User: The target is an unannotated protein from an Actinomycetes bacterium, possibly just one domain of it.

Target sequence: MTVQFLIRMKVNFPDDLSDGDRLELRQQEAIKASALAKEGVLLRLWRADSNTTTWGIWQADKASTIEEVLVSLPLHRYMNTEIHQLTEHPNDPAEK

Starting minibinder sequence: MKRLMTLDELVAELKRFFRENGLSPEDASNAIELLAMARLYGFDEKYLKEIAYIFGVDLETVREGAEMIREFYARQQ

Here is the predicted structure of the unmutated complex.
């Protein structure tokens, strides 16, 4: 049984991290995100707040799996995350 | 050319390029990020058109930025 999570991510690079290092980390993150999408773990990503925030729909069998995946992300050490486990809503039009 | 460009130098050159083409510092940084990600997907024309739309720049401007990135990585081999 899979569970969906709404995750908010915000990256804050330290001032002394060069533009090239920032770009390399973002490219590595994109490669990892693509792999997670192929595995069915990452379903959707959006940017918000003038491209400063990323929101996503993730899925796994339990929350600890999501925690382990987030720790493995190239941007993890510079990232603040909010994880919201989701359950079905009786008024969800998609399920009606 | 005797010395390979660094990634820092590429980003600096791309920032200068996009700012000369009317993008704010923040938009130039965002355009570079999206363009670098487009490389990971083969610089498909669809992605380049989307970048041009998002930032309000000519598609040819985006293609020129893409070529700068392509040439950088080709020289690293």

Advisor: No experiment stands behind these structures or binding outcomes; all are predictions.

User: Do L7F and A36G in the binder bring stronger predicted binding than the starting design's?

Advisor: No, predicted binding weakens sharply. At the start, binder L7 rests against target G20 and E24, and binder A36 against target L23 and Q27. The new design cannot be placed reliably on the target. Phenylalanine may crowd the site, or glycine may loosen the binder's second helix.

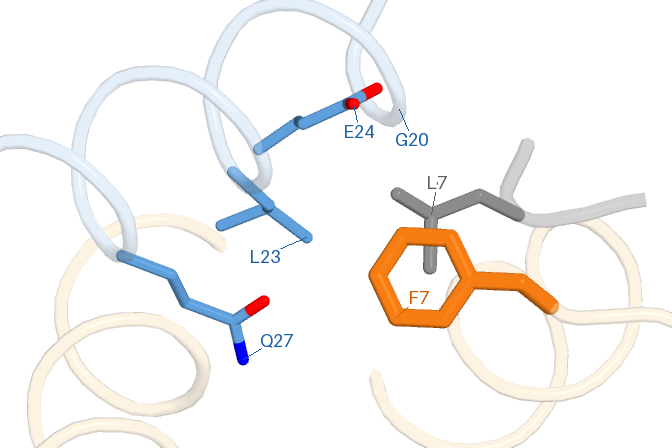
L7F near target G20, L23, E24 and Q27, with the old side chain gray, the new one orange and target residues blue. In every panel, a dashed line is a polar contact in that particular model; the discussion ignores those that don't recur across predictions.

User: Are E33R and A36G predicted to strengthen or weaken binding?

Advisor: To weaken it greatly, with no dependable bound structure. Binder E33 forms salt bridges with target R26 and R47, so arginine there would likely be repelled. Removing the A36 methyl group may also contribute.

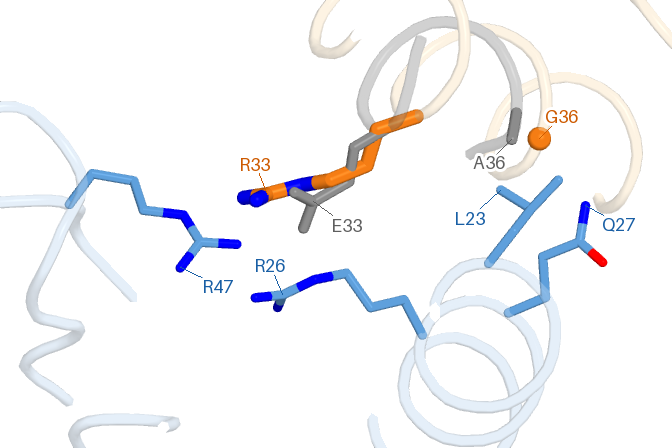
E33R and A36G with target L23, R26, Q27 and R47.

User: Would you expect K15Y and R39Q to destabilise the complex?

Advisor: Yes, the complex is likely much less stable, and its arrangement is uncertain. Binder K15 makes a salt bridge with target D19, which tyrosine cannot replace. Binder R39 only grazes target Q27, making the lost lysine the likelier cause.

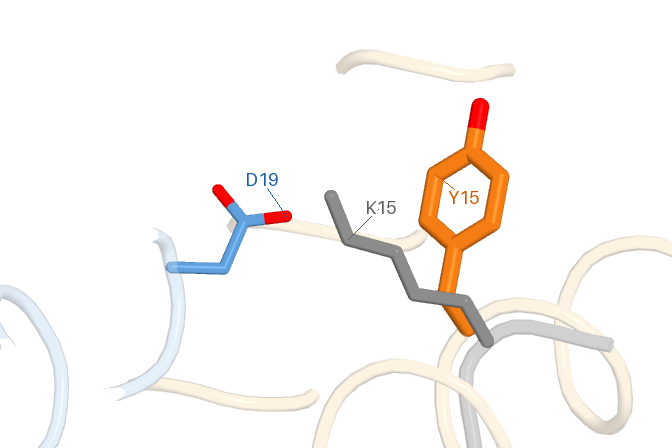
K15Y beside target D19.

User: Are Y41G and Y73E bad news for binding?

Advisor: Yes, predicted binding suffers badly. Binder Y73 hydrogen-bonds to target Q27, while binder Y41 brushes target A30 and S34. No trustworthy placement emerges after the swaps. Losing these rings could cost both the hydrogen bond and support for the binder's fold.

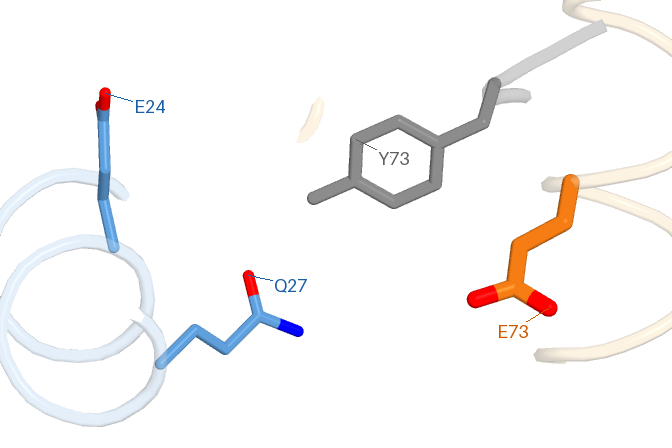
Y73E near target E24 and Q27.

User: D8N and L40Y: keep or toss?

Advisor: Toss; predicted binding is far worse. Binder D8 hydrogen-bonds to target S18 and the G20 backbone, but asparagine holds only the backbone. At binder position 40, leucine's contact with target Q27 gives way to tyrosine lying against target A30, I31 and S34, with a hydrogen bond to that serine.

Elsewhere, binder L34 meets target R47 and binder E33 loses its bridge to it. The added contacts apparently fail to offset the losses.

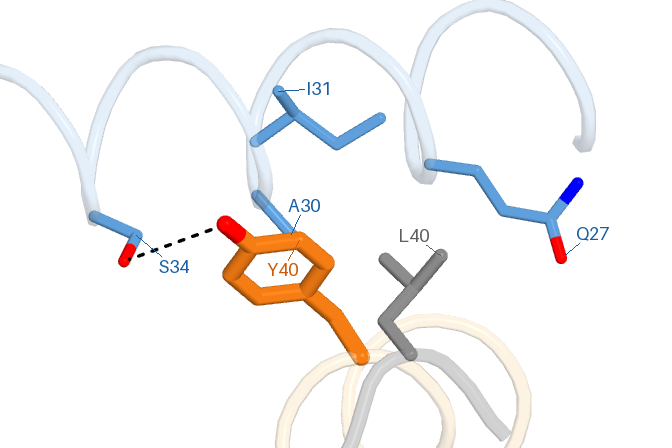
L40Y with target Q27, A30, I31 and S34.

User: Do L7Q and A36M give stronger binding than the current lead, still the starting design?

Advisor: No, predicted binding falls steeply, and the docking is unreliable. Glutamine makes the binder's contact with target G20 and E24 more polar, while methionine needs more room than alanine against target L23 and Q27. Either could spoil a close fit.

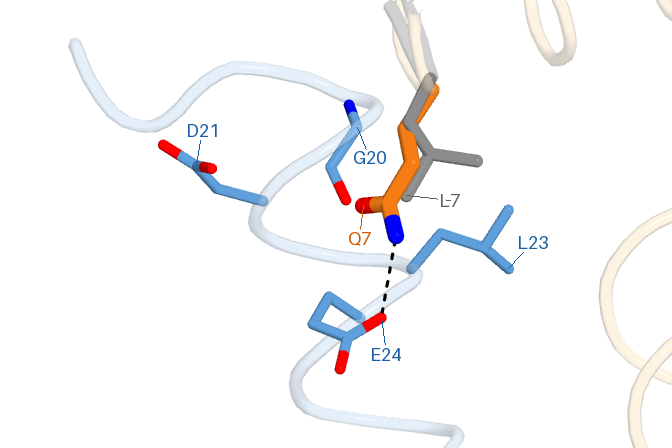
L7Q near target G20, D21, L23 and E24.

User: Is the K15R and A36V design predicted to bind more strongly or more weakly?

Advisor: More weakly. Binder R15 preserves the salt bridge to target D19, and binder V36 still touches target L23 and Q27, so the contacts don't explain the decline. Keeping a residue's general chemistry need not preserve its fit.

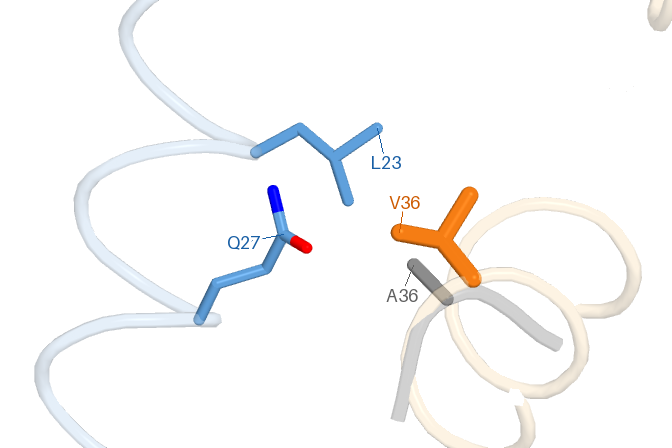
A36V against target L23 and Q27.

User: Would you expect D8Q and V11L to destabilise the complex?

Advisor: Yes, it is likely destabilised severely, with no convincing bound arrangement. Binder D8 reaches target S18 and the G20 backbone, and binder V11 sits against target D19. Both replacements are longer, which may push the binder's first helix away.

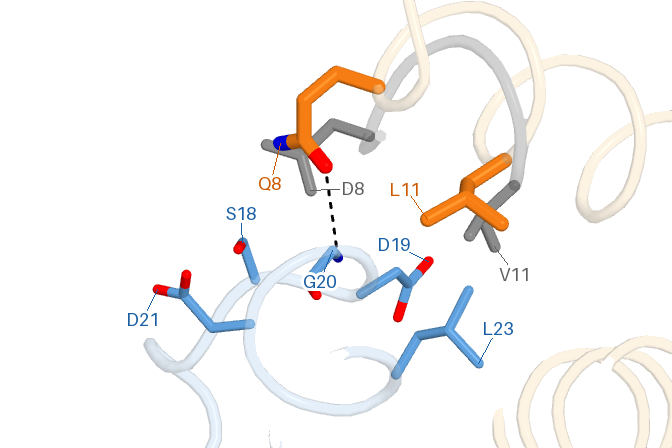
V11L and D8Q with target S18, D19, G20, D21 and L23.

User: Are L34D and I54S bad news for binding?

Advisor: No, good news: predicted binding rises, and this becomes the current lead. Binder L34 has no lasting target contact, whereas aspartate there forms a salt bridge with target R47, which binder E33 gives up. Binder position 54 has no persistent contact before or after. The new charge pairing may help, but neither swap is tested alone.

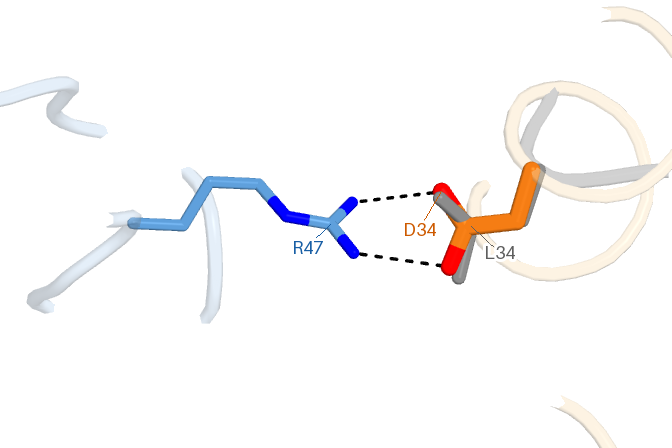
L34D beside target R47.

User: E33L and M37T: keep or toss?

Advisor: Toss; predicted binding worsens greatly. Leucine at binder position 33 touches target L23 and R26 but cannot make glutamate's salt bridge to R26. Binder M37 lies across target R26, Q27 and A30, while the shorter threonine only skims A30. Charge pairing and packing are lost together.

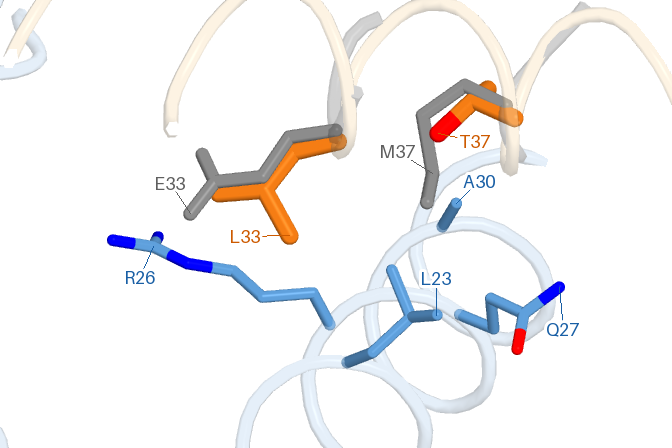
E33L and M37T with target L23, R26, Q27 and A30.

User: Do L7K and E33L bring stronger binding than the current lead's?

Advisor: No, predicted binding is much weaker, and the binder's position is unresolved. In the current lead, binder L7 nestles against target G20, L23 and E24. Lysine puts a charge into that partly nonpolar patch, while E33L removes the charge facing target R26. Both plausibly hurt.

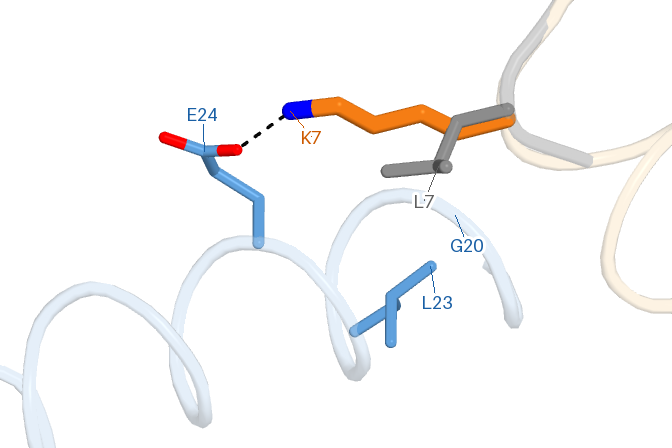
L7K near target G20, L23 and E24.

User: Are V11A and K15Q predicted to strengthen or weaken binding?

Advisor: To weaken it substantially. Alanine at binder position 11 still touches target D19 and L23, as valine does, but neutral glutamine at 15 loses the D19 salt bridge. Binder A36 also parts from target L23. The missing bridge is a reasonable suspect, though the smaller alanine may matter too.

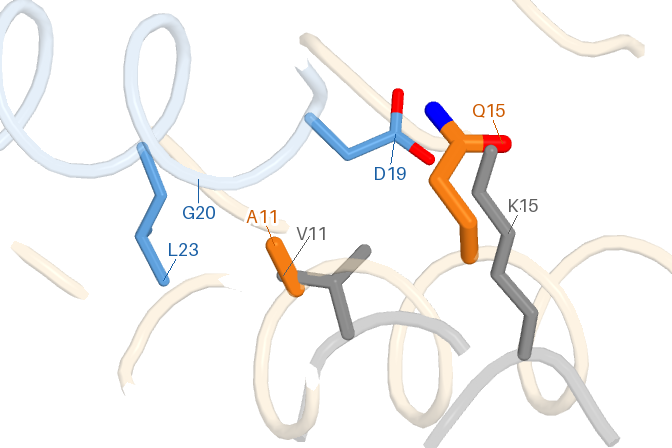
V11A and K15Q with target D19, G20 and L23.

User: Would you expect L7R and F55Y to destabilise the complex?

Advisor: Yes, it is likely far less stable. Binder R7 keeps touching target G20 and E24 and adds a salt bridge to E24, but loses leucine's contact with target L23. Binder Y55 just grazes target N51, where phenylalanine has no regular contact. An exposed salt bridge may be a poor trade for nonpolar packing.

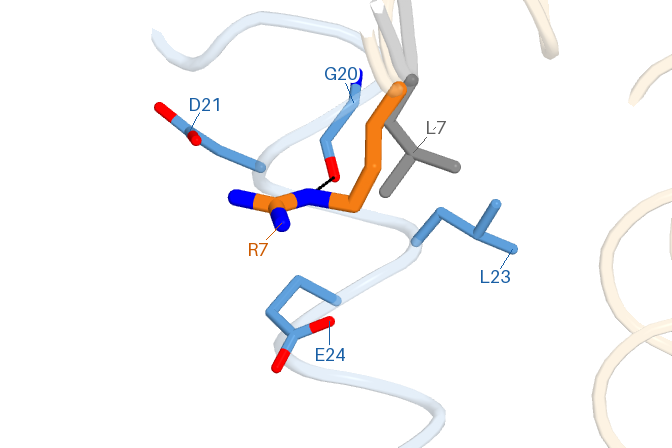
L7R with target G20, D21, L23 and E24.

User: Are L7A and Y41D bad news for binding?

Advisor: Yes, predicted binding suffers heavily. Binder A7 reaches target G20 but no longer L23 or E24, and binder D41 loses tyrosine's faint touch on target S34. Binder A36 also leaves target L23 and Q27, and binder Y73 loses its hydrogen bond to Q27, suggesting a wider loosening.

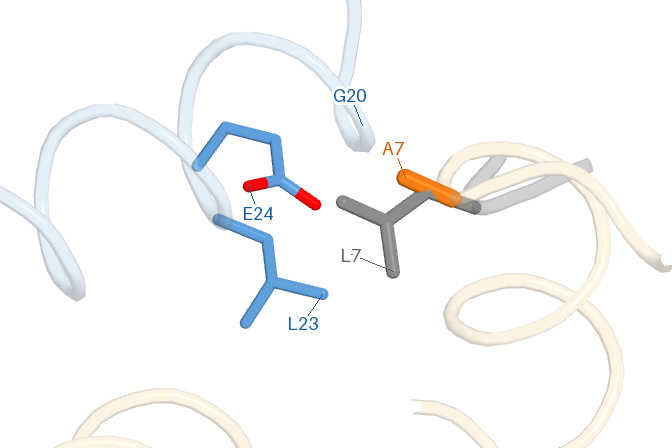
L7A near target G20, L23 and E24.

User: M37T and Y47T: keep or toss?

Advisor: Either; predicted binding is about the same, so the current lead stays. Binder T37 holds target A30 but gives up R26 and Q27, and binder position 47 has no stable contact either way. Binder I32 gains contact with target L23 and binder Y41 hydrogen-bonds to the target's A30 backbone, while binder L7 leaves target E24.

These shifts may balance out. Since M37T is tolerated here, E33L looks the likelier problem in their earlier pairing.

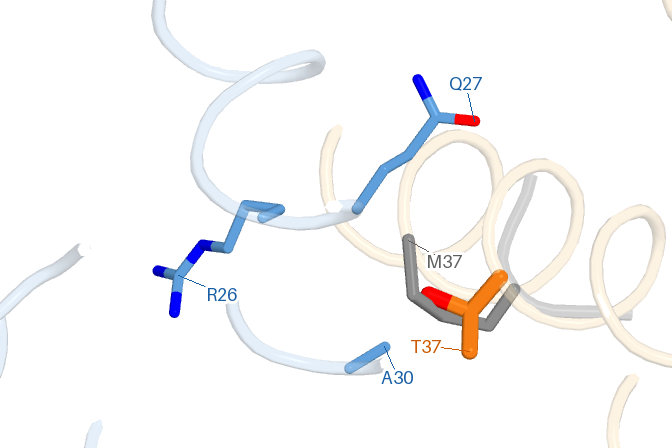
M37T with target R26, Q27 and A30.

User: Do D8T and D34F bring stronger binding than the current lead's?

Advisor: Yes, stronger binding is predicted, and this becomes the current lead. Binder T8 keeps the hydrogen bonds to target S18 and the G20 backbone. Binder F34 trades aspartate's bridge to target R47 for contact with target N51, and binder E33 regains R47, though binder A36 loses target Q27.

So binder position 34 need not be acidic, perhaps because E33 can serve both arginines. The credit cannot be divided between the swaps.

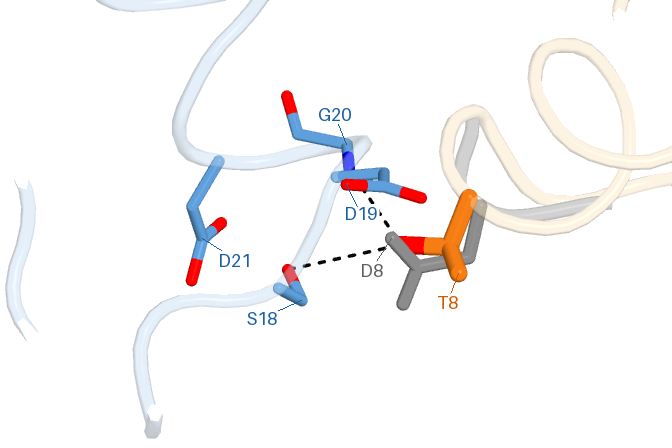
D8T with target S18, D19, G20 and D21.

User: Are T8D and E33L predicted to strengthen or weaken binding?

Advisor: To weaken it. Binder D8 makes the same hydrogen bonds as threonine. Binder L33 still touches target R26, but the salt bridges to R26 and R47 vanish, and binder F34 now leans on target R47. The unpaired arginines are the clearest explanation, although the return to aspartate could contribute.

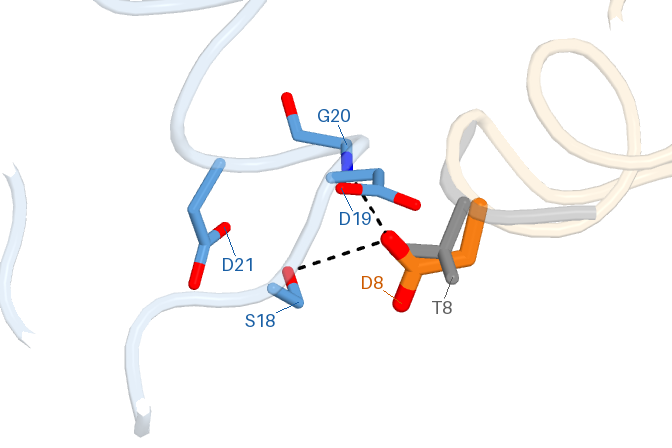
T8D with target S18, D19, G20 and D21.

User: Would you expect I32A and E33L to destabilise the complex?

Advisor: Yes, it is likely destabilised by a wide margin. Binder A32 loses isoleucine's light touch on target L23, and binder L33 lies against target R22 and L23 instead of bridging to R26 and R47.

Binder F34, M37 and L40 gain contacts with target R47, L23 and Q27, respectively. But binder L7, T8 and V11 lose their respective contacts with target G20, S18 and L23, suggesting that the first helix slips.

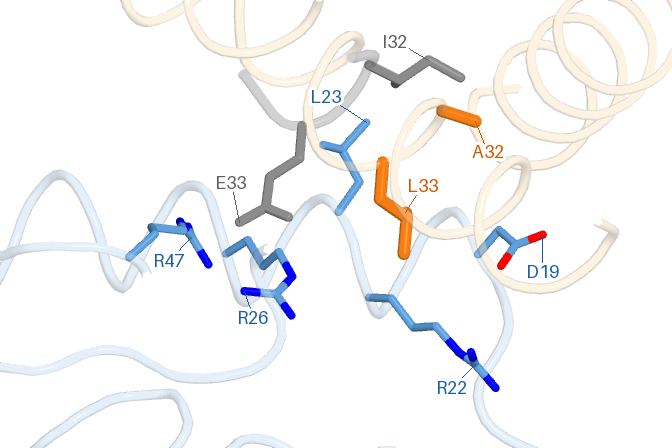
E33L and I32A with target D19, R22, L23, R26 and R47.

User: Which design comes out best overall?

Advisor: The one made with D8T and D34F, which differs from the start by D8T, L34F and I54S. Its interface is modelled with confidence, and it is predicted to bind better than the starting design.

Final sequence: MKRLMTLTELVAELKRFFRENGLSPEDASNAIEFLAMARLYGFDEKYLKEIAYSFGVDLETVREGAEMIREFYARQQ

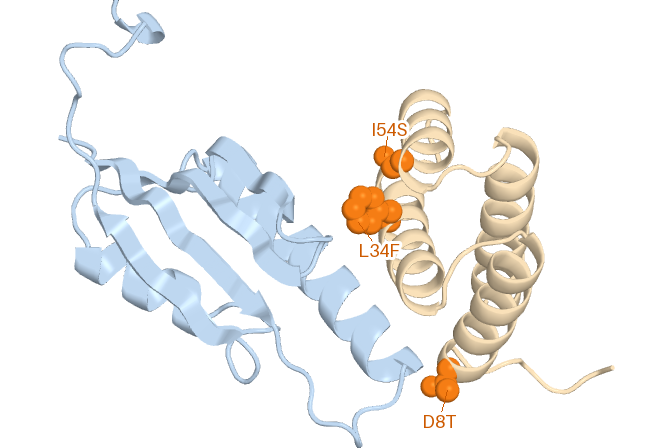
The whole final complex, with the target pale blue, the binder pale orange and side chains that differ from the start as orange spheres.

User: What does this target want from a binder?

Advisor: On the binder's first helix, the predictions favor leucine at 7 against target G20, L23 and E24, and a short hydrogen-bonding residue at 8, such as threonine, reaching both target S18 and the G20 backbone. They also favor valine at 11 against target D19 and L23, and lysine at 15 paired with D19.

On the second helix, they favor glutamate at 33 facing target R26 and R47, and a small alanine at 36 against target L23. Binder N30 and F34 meet target N51, and binder M37 covers target R26 and Q27, though positions 34 and 37 appear more forgiving. From the fourth helix, binder Y73 hydrogen-bonds to target Q27.

The predictions argue against replacing binder L7, removing the charge at 15 or 33, lengthening 8 and 11, or resizing 36. Because every design pairs its swaps, these preferences remain inferences.